# Side chains at the interface of a minibinder and a DUF7344 protein

The binder covers a mostly helical surface of a DUF7344 domain-containing protein from Haloprofundus, running from a patch rich in alanine and leucine, across an acidic loop, to a helix bearing both charges. The binder itself has 89 residues and engages this surface mainly through helices 2 and 3.

Target sequence: MSSVRTPLDAENEPTLTELFDALADERRRRILDAVERADPRLPVALLANALAPDDADEDDVRTLRVSLVHSHLPRLDDAGLLSYDRDDRVVSSTPTTTRALSVVDAGREVPR

Starting binder: SIVDETREALRRAPSEGISKTKILLADALDAVEALEAAPDHANPIEAKARRYIEENLERILRKLRAAGGHEELAELVRRQLEATRALGQ

In silico complex, binder last:
């Protein structure tokens, strides 16, 4: 199978529309970026600390970790955009992670 | 390891007056343990997380000192802070 994809060829992969819908939330895009950069695995505890806003305190980081565990990570895992191991509290990239970020980067125009 | 010693001291410490601080320290120690388990993975995510973890440990240390009576736990947190800083060289 070639690397060229069509919607029908990718019944197990998200379409471009599904990618943009899932990644409309900037927080989810930042999550994917962190997971891809951390390769091959990223503990949720480190992810929460890396995503914290500059003015966040330790309570804010705890709140962020809860939202990752209960909302964002399960949603991204269900869409195939990352792999979330709930028992080990670890996230990993998938081949789809890299492709999704390539699509988002094309729309973002990465600074030079 | 300092993380293990600190967890034992945290478990023994009376919670009166510092119960929330103990919860936040347990969270910080989870993050430190994760950071230490991957010391060879140089990446910007680890660097950002390390800086933020240092700031959290500094705040926790100040809260323990302000509460008083937790000198053993505070000293272990101080040592952990220095060890975490050393990871960044």
């Amino acid at each position: 199978m070639s690397s060229v994809r069509t919607p029908l060829d990718a019944e197990n992969e998200p379409t471009l529309t599904e990618l943009f819908d899932a990644l409309a939330d900037e927080r989810r895009r930042r999550i994917l970026d962190a997971v891809e950069r951390a390769d091959p695995r990223l503990p949720v505890a480190l992810l929460a600390n890396a995503l914290a806003p500059d003015d966040a305190d330790e309570d804010d980081v705890r709140t962020l970790r809860v939202s990752l565990v209960h909302s964002h990570l399960p949603r991204l895992d269900d869409a195939g955009l990352l792999s979330y191991d709930r028992d080990d509290r670890v996230v990993s990239s998938t081949p789809t992670t890299t492709r999704a970020l390539s699509v988002v980067d094309a729309g973002r125009e990465v600074p030079r | 390891s300092i993380v293990d010693e600190t967890r034992e001291a945290l478990r023994r410490a009376p919670s009166e007056g510092i119960s929330k601080t103990k919860i936040l320290l347990a969270d910080a120690l989870d993050a430190v343990e994760a950071l230490e388990a991957a010391p060879d993975h140089a990446n910007p995510i680890e660097a950002k997380a390390r800086r933020y973890i240092e700031e959290n440990l500094e705040r926790i240390l100040r809260k323990l000192r302000a509460a008083g009576g937790h000198e053993e736990l505070a000293e272990l947190v101080r040592r952990q802070l220095e060890a975490t800083r050393a990871l960044g060289q």

All structures and binding outcomes here are computed rather than measured. Each mutant makes one change in the binder and is compared with the baseline, meaning the best design so far.

## The binder loop and its flanking helices

N43H changes a binder loop asparagine that only grazes target R37 and A38. Relative to the baseline, it greatly weakens the predicted association. The mutant cannot be placed reliably on the target, and such light original contacts do not explain so large a loss.

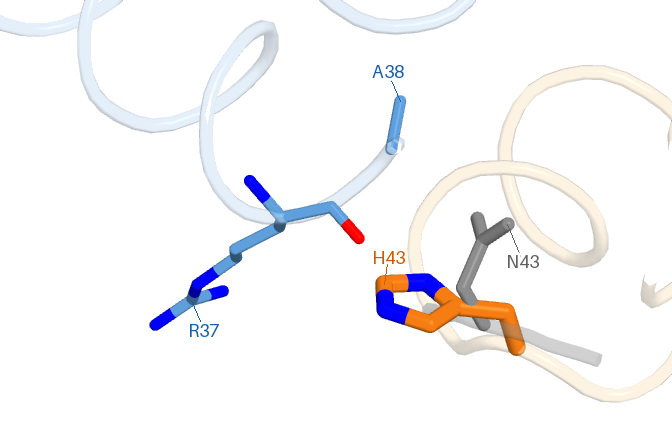
N43H overlaid on the baseline pose near target R37 and A38, with the old side chain gray, the new one orange and target residues blue. Throughout, dashed lines are the polar contacts of just the one model drawn; the discussion ignores those that don't recur across predictions.

K48A shortens a helix 3 lysine that rests against target A50 and hydrogen bonds to its backbone. This mutant should bind far less tightly than the baseline. No dependable binding geometry emerges, plausibly because alanine has neither the reach nor the side-chain donor for that bond.

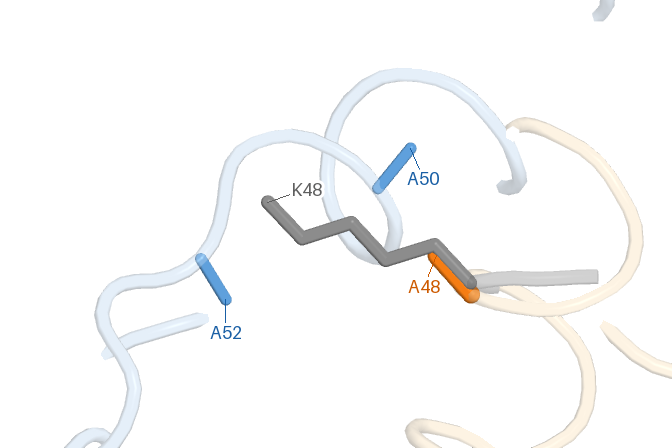
K48A overlaid on the baseline pose, with target A50 and A52.

On helix 2, K20V replaces the lysine that forms a salt bridge with target D59. It makes for a much worse binder in the prediction. The complex is left uncertain, but a short, neutral valine cannot keep the bridge, which is a likely cause.

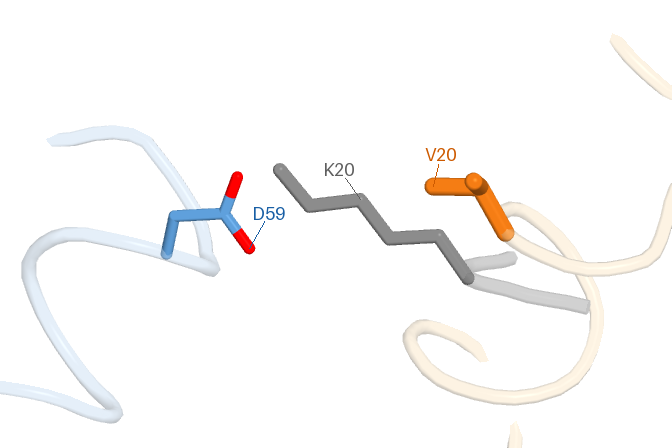
K20V beside target D59.

A49H puts a ring where a helix 3 alanine nestles against target L46, N49 and A50. Carrying it, the binder is expected to bind far worse than the baseline. There is no convincing docked arrangement; a space suited to a methyl group probably cannot take histidine.

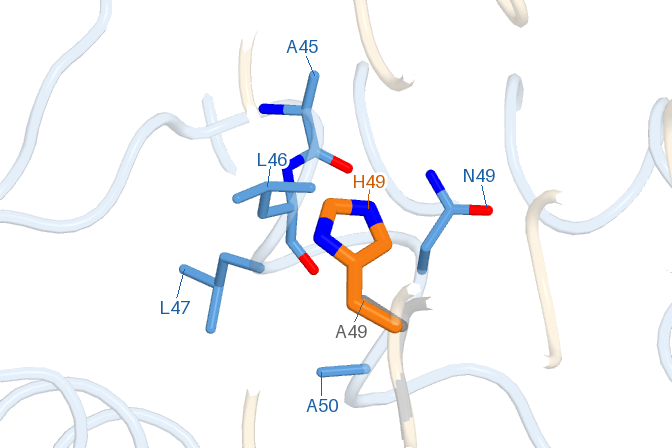
A49H overlaid on the baseline pose, among target A45, L46, L47, N49 and A50.

N43V trades the loop amide, lightly touching target R37 and A38, for a branched hydrocarbon. On this prediction, binding would be much weaker. The binder's placement is unresolved, and the loop may need asparagine's polarity or its backbone preferences.

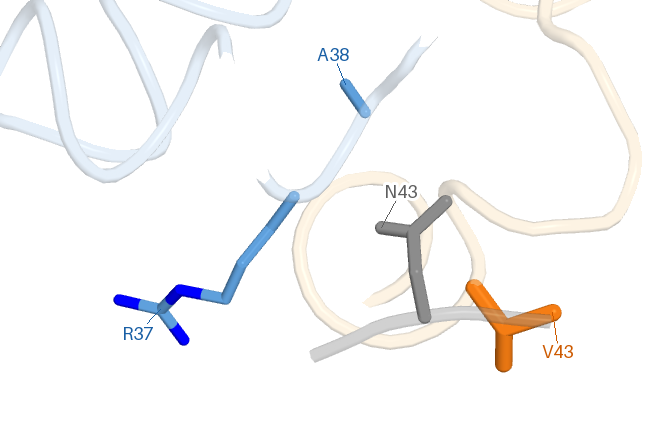
N43V near target R37 and A38.

R59M removes the charge from a helix 3 residue that forms a salt bridge with target E58. The change sharply weakens the modelled association relative to the baseline. No reliable complex results, which suggests that a long side chain alone cannot stand in for arginine beside this acidic stretch.

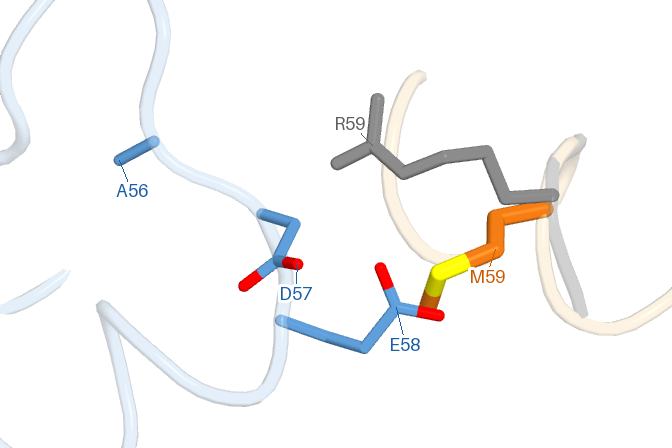
R59M overlaid on the baseline pose, with target A56, D57 and E58.

## Helix 3 and the loop leading into it

E55R reverses the charge of a helix 3 glutamate that has no consistent contact with the target. The mutant should bind far more tightly, and it becomes the baseline. R55 hydrogen bonds to the backbone of target D54. Binder Y52 also shifts, exchanging backbone hydrogen bonds with target A56 and D57 for ones with A52 and P53, and leaning on P53 instead of A56. The gain may reflect both the new bond and a friendlier charge beside the acidic loop.

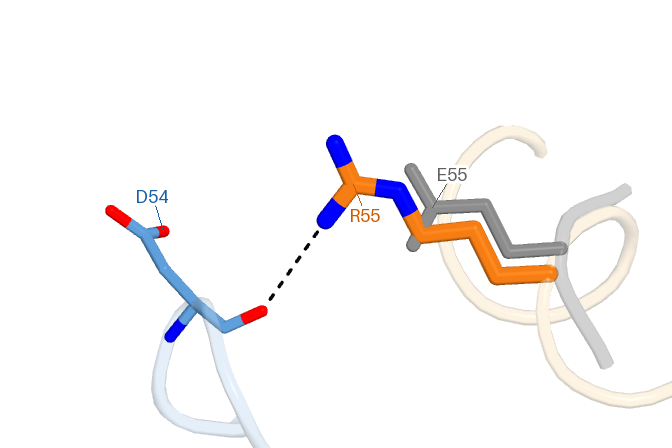
E55R beside target D54.

In this baseline, binder N43 hydrogen bonds to the backbone of target R37, and N43E replaces it with a longer, acidic residue. The predicted result is a much worse binder, with no trustworthy placement. Glutamate's inability to donate a side-chain hydrogen bond may contribute.

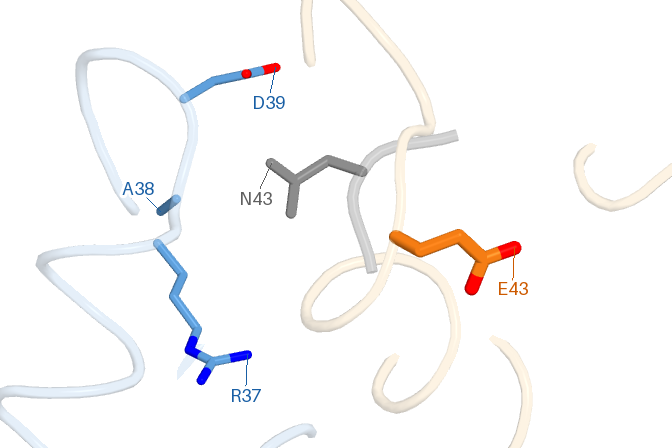
N43E near target R37, A38 and D39.

N56M swaps a helix 3 asparagine lying against target E58 for methionine. With it, the binder is predicted to bind worse than the baseline. M56 still lies against E58, so the contacts do not explain the loss, though a small polar residue may suit these charged surroundings better.

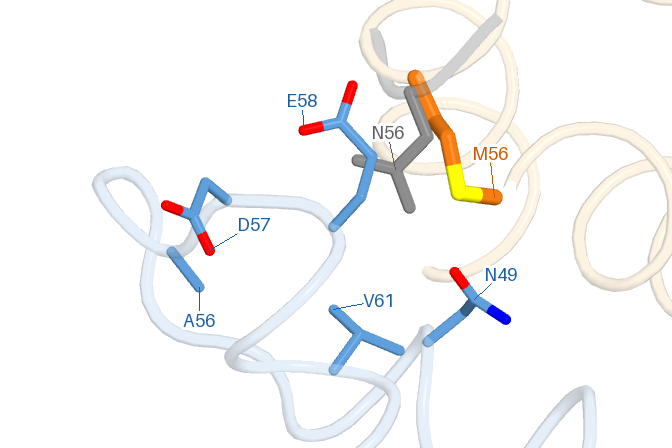
N56M with target N49, A56, D57, E58 and V61.

Farther along helix 3, K63R changes a lysine paired with target E58. By this prediction, binding would be about the same, and the baseline keeps lysine. R63 forms the same salt bridge, so either positive group appears to serve.

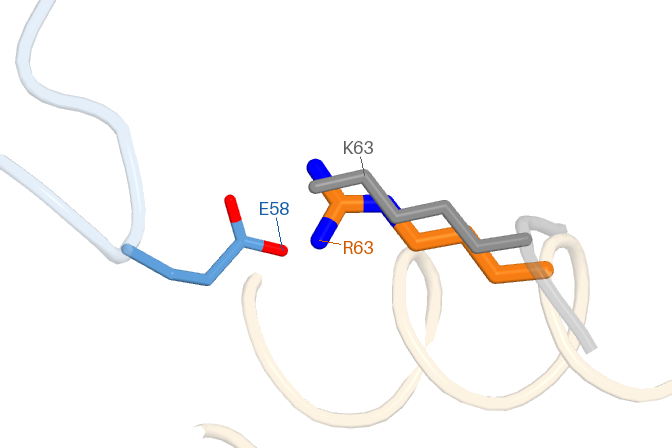
K63R beside target E58.

## The target's charged helix and nonpolar patch

D27N neutralizes the helix 2 aspartate that forms a salt bridge with target R62. Compared with the baseline, it greatly weakens the computed association. N27 merely brushes target R62 and R65. Since the two side chains are nearly the same size, the missing charge is the likely reason.

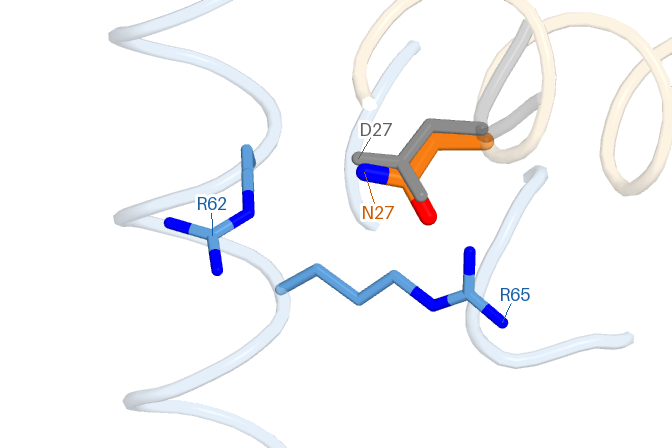
D27N facing target R62 and R65.

N43F puts an aromatic ring in place of the loop amide bonded to the backbone of target R37. This mutant should bind much less tightly than the baseline. Its position on the target is uncertain; losing the hydrogen bond and adding bulk could both matter.

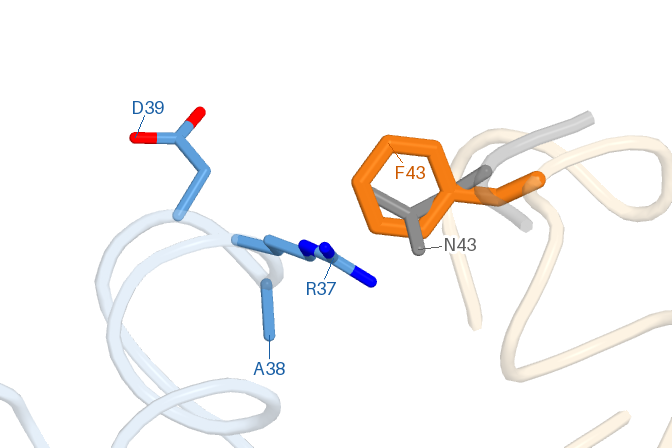
N43F near target R37, A38 and D39.

I45D changes an isoleucine early in helix 3 that sits against target A34, R37, A38 and L42. It is predicted to make a far worse binder. No credible complex emerges, probably because aspartate gives up nonpolar contact and is costly to bury.

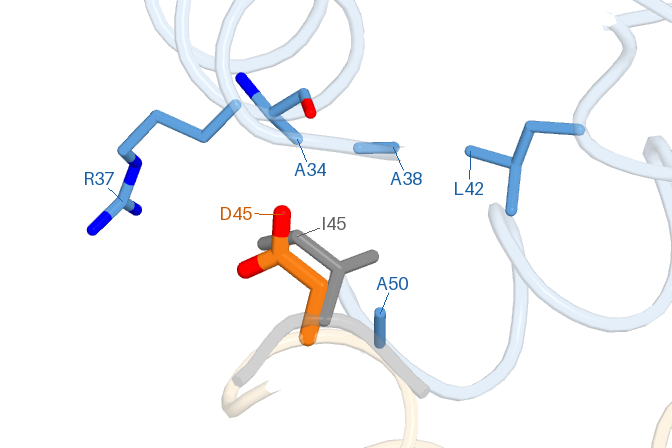
I45D overlaid on the baseline pose, with target A34, R37, A38, L42 and A50.

I45Y offers the same target patch a large aromatic residue in place of isoleucine. Carrying tyrosine, the binder is expected to bind much worse than the baseline. Its docking is unresolved, and the ring may simply be the wrong shape for the space.

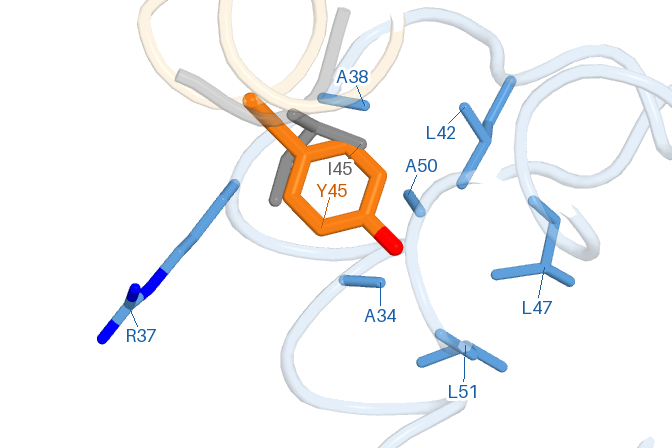
I45Y among target A34, R37, A38, L42, L47, A50 and L51.

K20R keeps the positive charge of the helix 2 lysine paired with target D59. On this prediction, binding would be stronger, and K20R joins E55R in the baseline. R20 retains the salt bridge, while binder Y52 loses a contact with target D54. Arginine's broader charged group may meet the carboxylate more comfortably, although the contacts alone do not show why it helps.

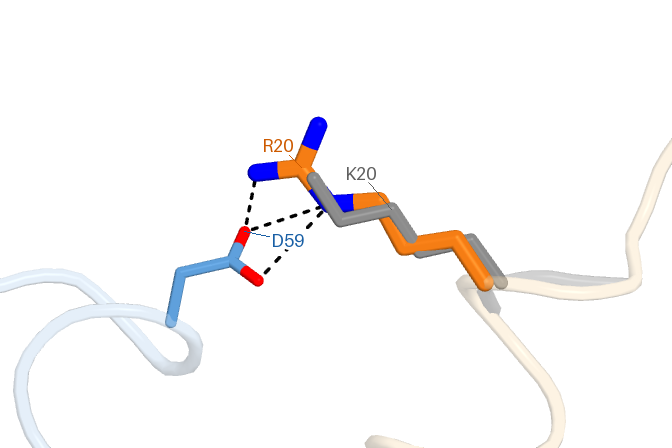
K20R beside target D59.

I45M substitutes a flexible, unbranched chain for the isoleucine now touching target A34, R37 and A38. Relative to the baseline, it severely weakens the predicted association and leaves no dependable structure for the complex. Taken with aspartate and tyrosine, this suggests that the patch needs isoleucine's shape as well as its hydrophobicity.

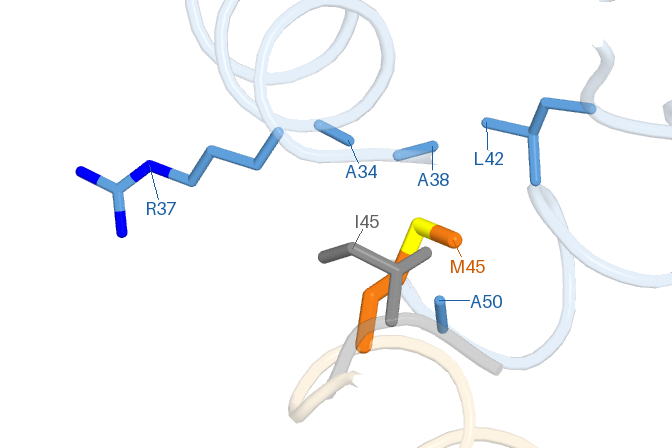
I45M with target A34, R37, A38, L42 and A50.

N43W brings the largest side chain to the loop position that bonds to the backbone of target R37. The mutant should bind far less tightly than the baseline. W43 finds no lasting target contact, binder A34 parts from target L46, and binder I45 moves from target R37 to A50. New contacts from binder Y52 and N56 to target D54 and E58, respectively, evidently do not compensate. As with the other replacements here, the loop seems to depend on asparagine's compact, polar geometry.

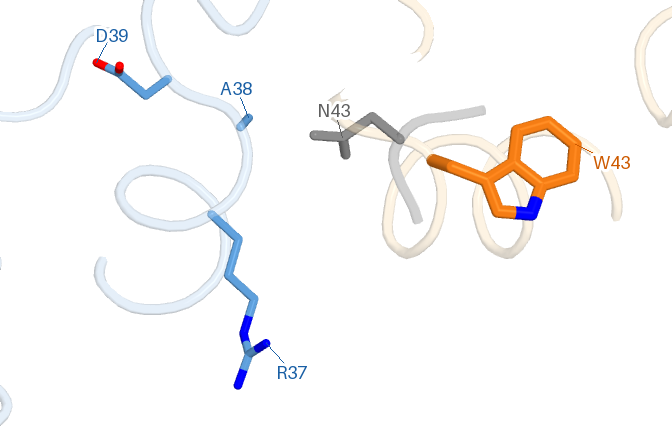
N43W near target R37, A38 and D39.

## The middle of helix 3

N56K places a positive charge where binder N56 rests against target E58. It makes for a much worse binder in the model. K56 keeps that contact and adds a hydrogen bond to target N49, but three interactions disappear elsewhere: binder I23 with target R62, binder L24 with target D59, and the salt bridge from binder D30 to target R65. Both lysine and methionine may be too long for this position.

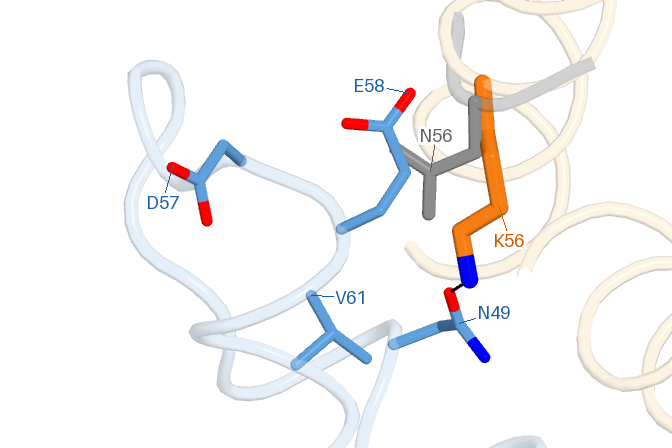
N56K with target N49, D57, E58 and V61.

Y52Q replaces a binder tyrosine that touches target N49, A52, P53, A56 and V61 and hydrogen bonds to the A56 backbone. With glutamine, the binder is predicted to bind better than the baseline, and the change is kept. Q52 preserves the backbone bond and the contacts with target N49, A52 and V61. Binder N56 gains a hydrogen bond to the backbone of target E58, and binder I60 now touches E58 too, while binder R55 loses its bond to target D54. A slimmer side chain may let helix 3 settle more closely around E58.

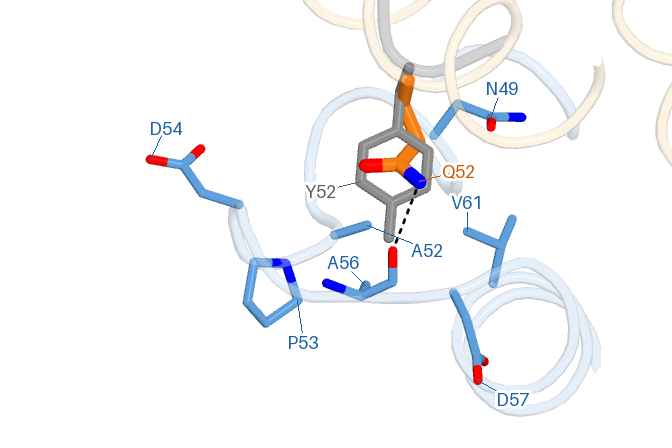
Y52Q among target N49, A52, P53, D54, A56, D57 and V61.

## The interface as a whole

The best design of the series is K20R/Y52Q/E55R, which has a confidently modelled interface and is predicted to bind far better than the start.

Final binder: SIVDETREALRRAPSEGISRTKILLADALDAVEALEAAPDHANPIEAKARRQIERNLERILRKLRAAGGHEELAELVRRQLEATRALGQ

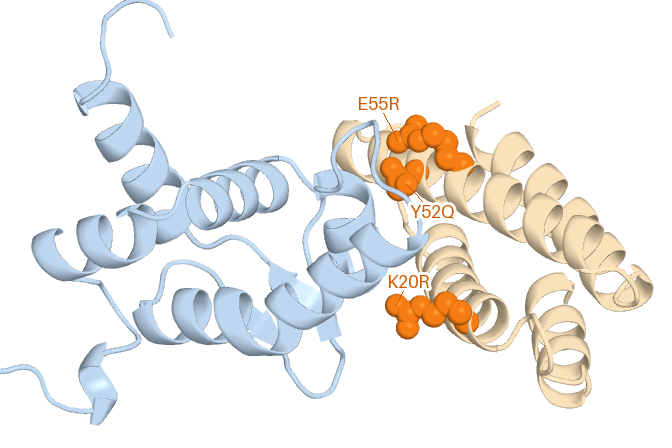
The final complex, with the target pale blue, the binder pale orange and the K20R/Y52Q/E55R side chains as orange spheres.

Along the target's charged helix, the predictions favor complementary charges on the binder: arginine over lysine at 20 for target D59, aspartate at 27 for target R62 and R65, and either lysine or arginine at 63 for target E58. Near the acidic loop they favor arginine at binder positions 55 and 59. In the final model, R55 has no steady contact, so its value may be broadly electrostatic, and R59 bonds to the backbone of target A56 while lying against D57 and E58.

Around the nonpolar patch and along helix 3, the predictions favor a close fit. That means binder N43 and K48 for hydrogen bonds to the target backbone, branched I45 and small A49 for packing, and the amides Q52 and N56 for the backbone of target A56 and E58. They argue against removing the charge at binder positions 20, 27, 48 or 59, adding bulk at 49 or 56, and replacing N43 or I45, even with a residue that looks chemically similar.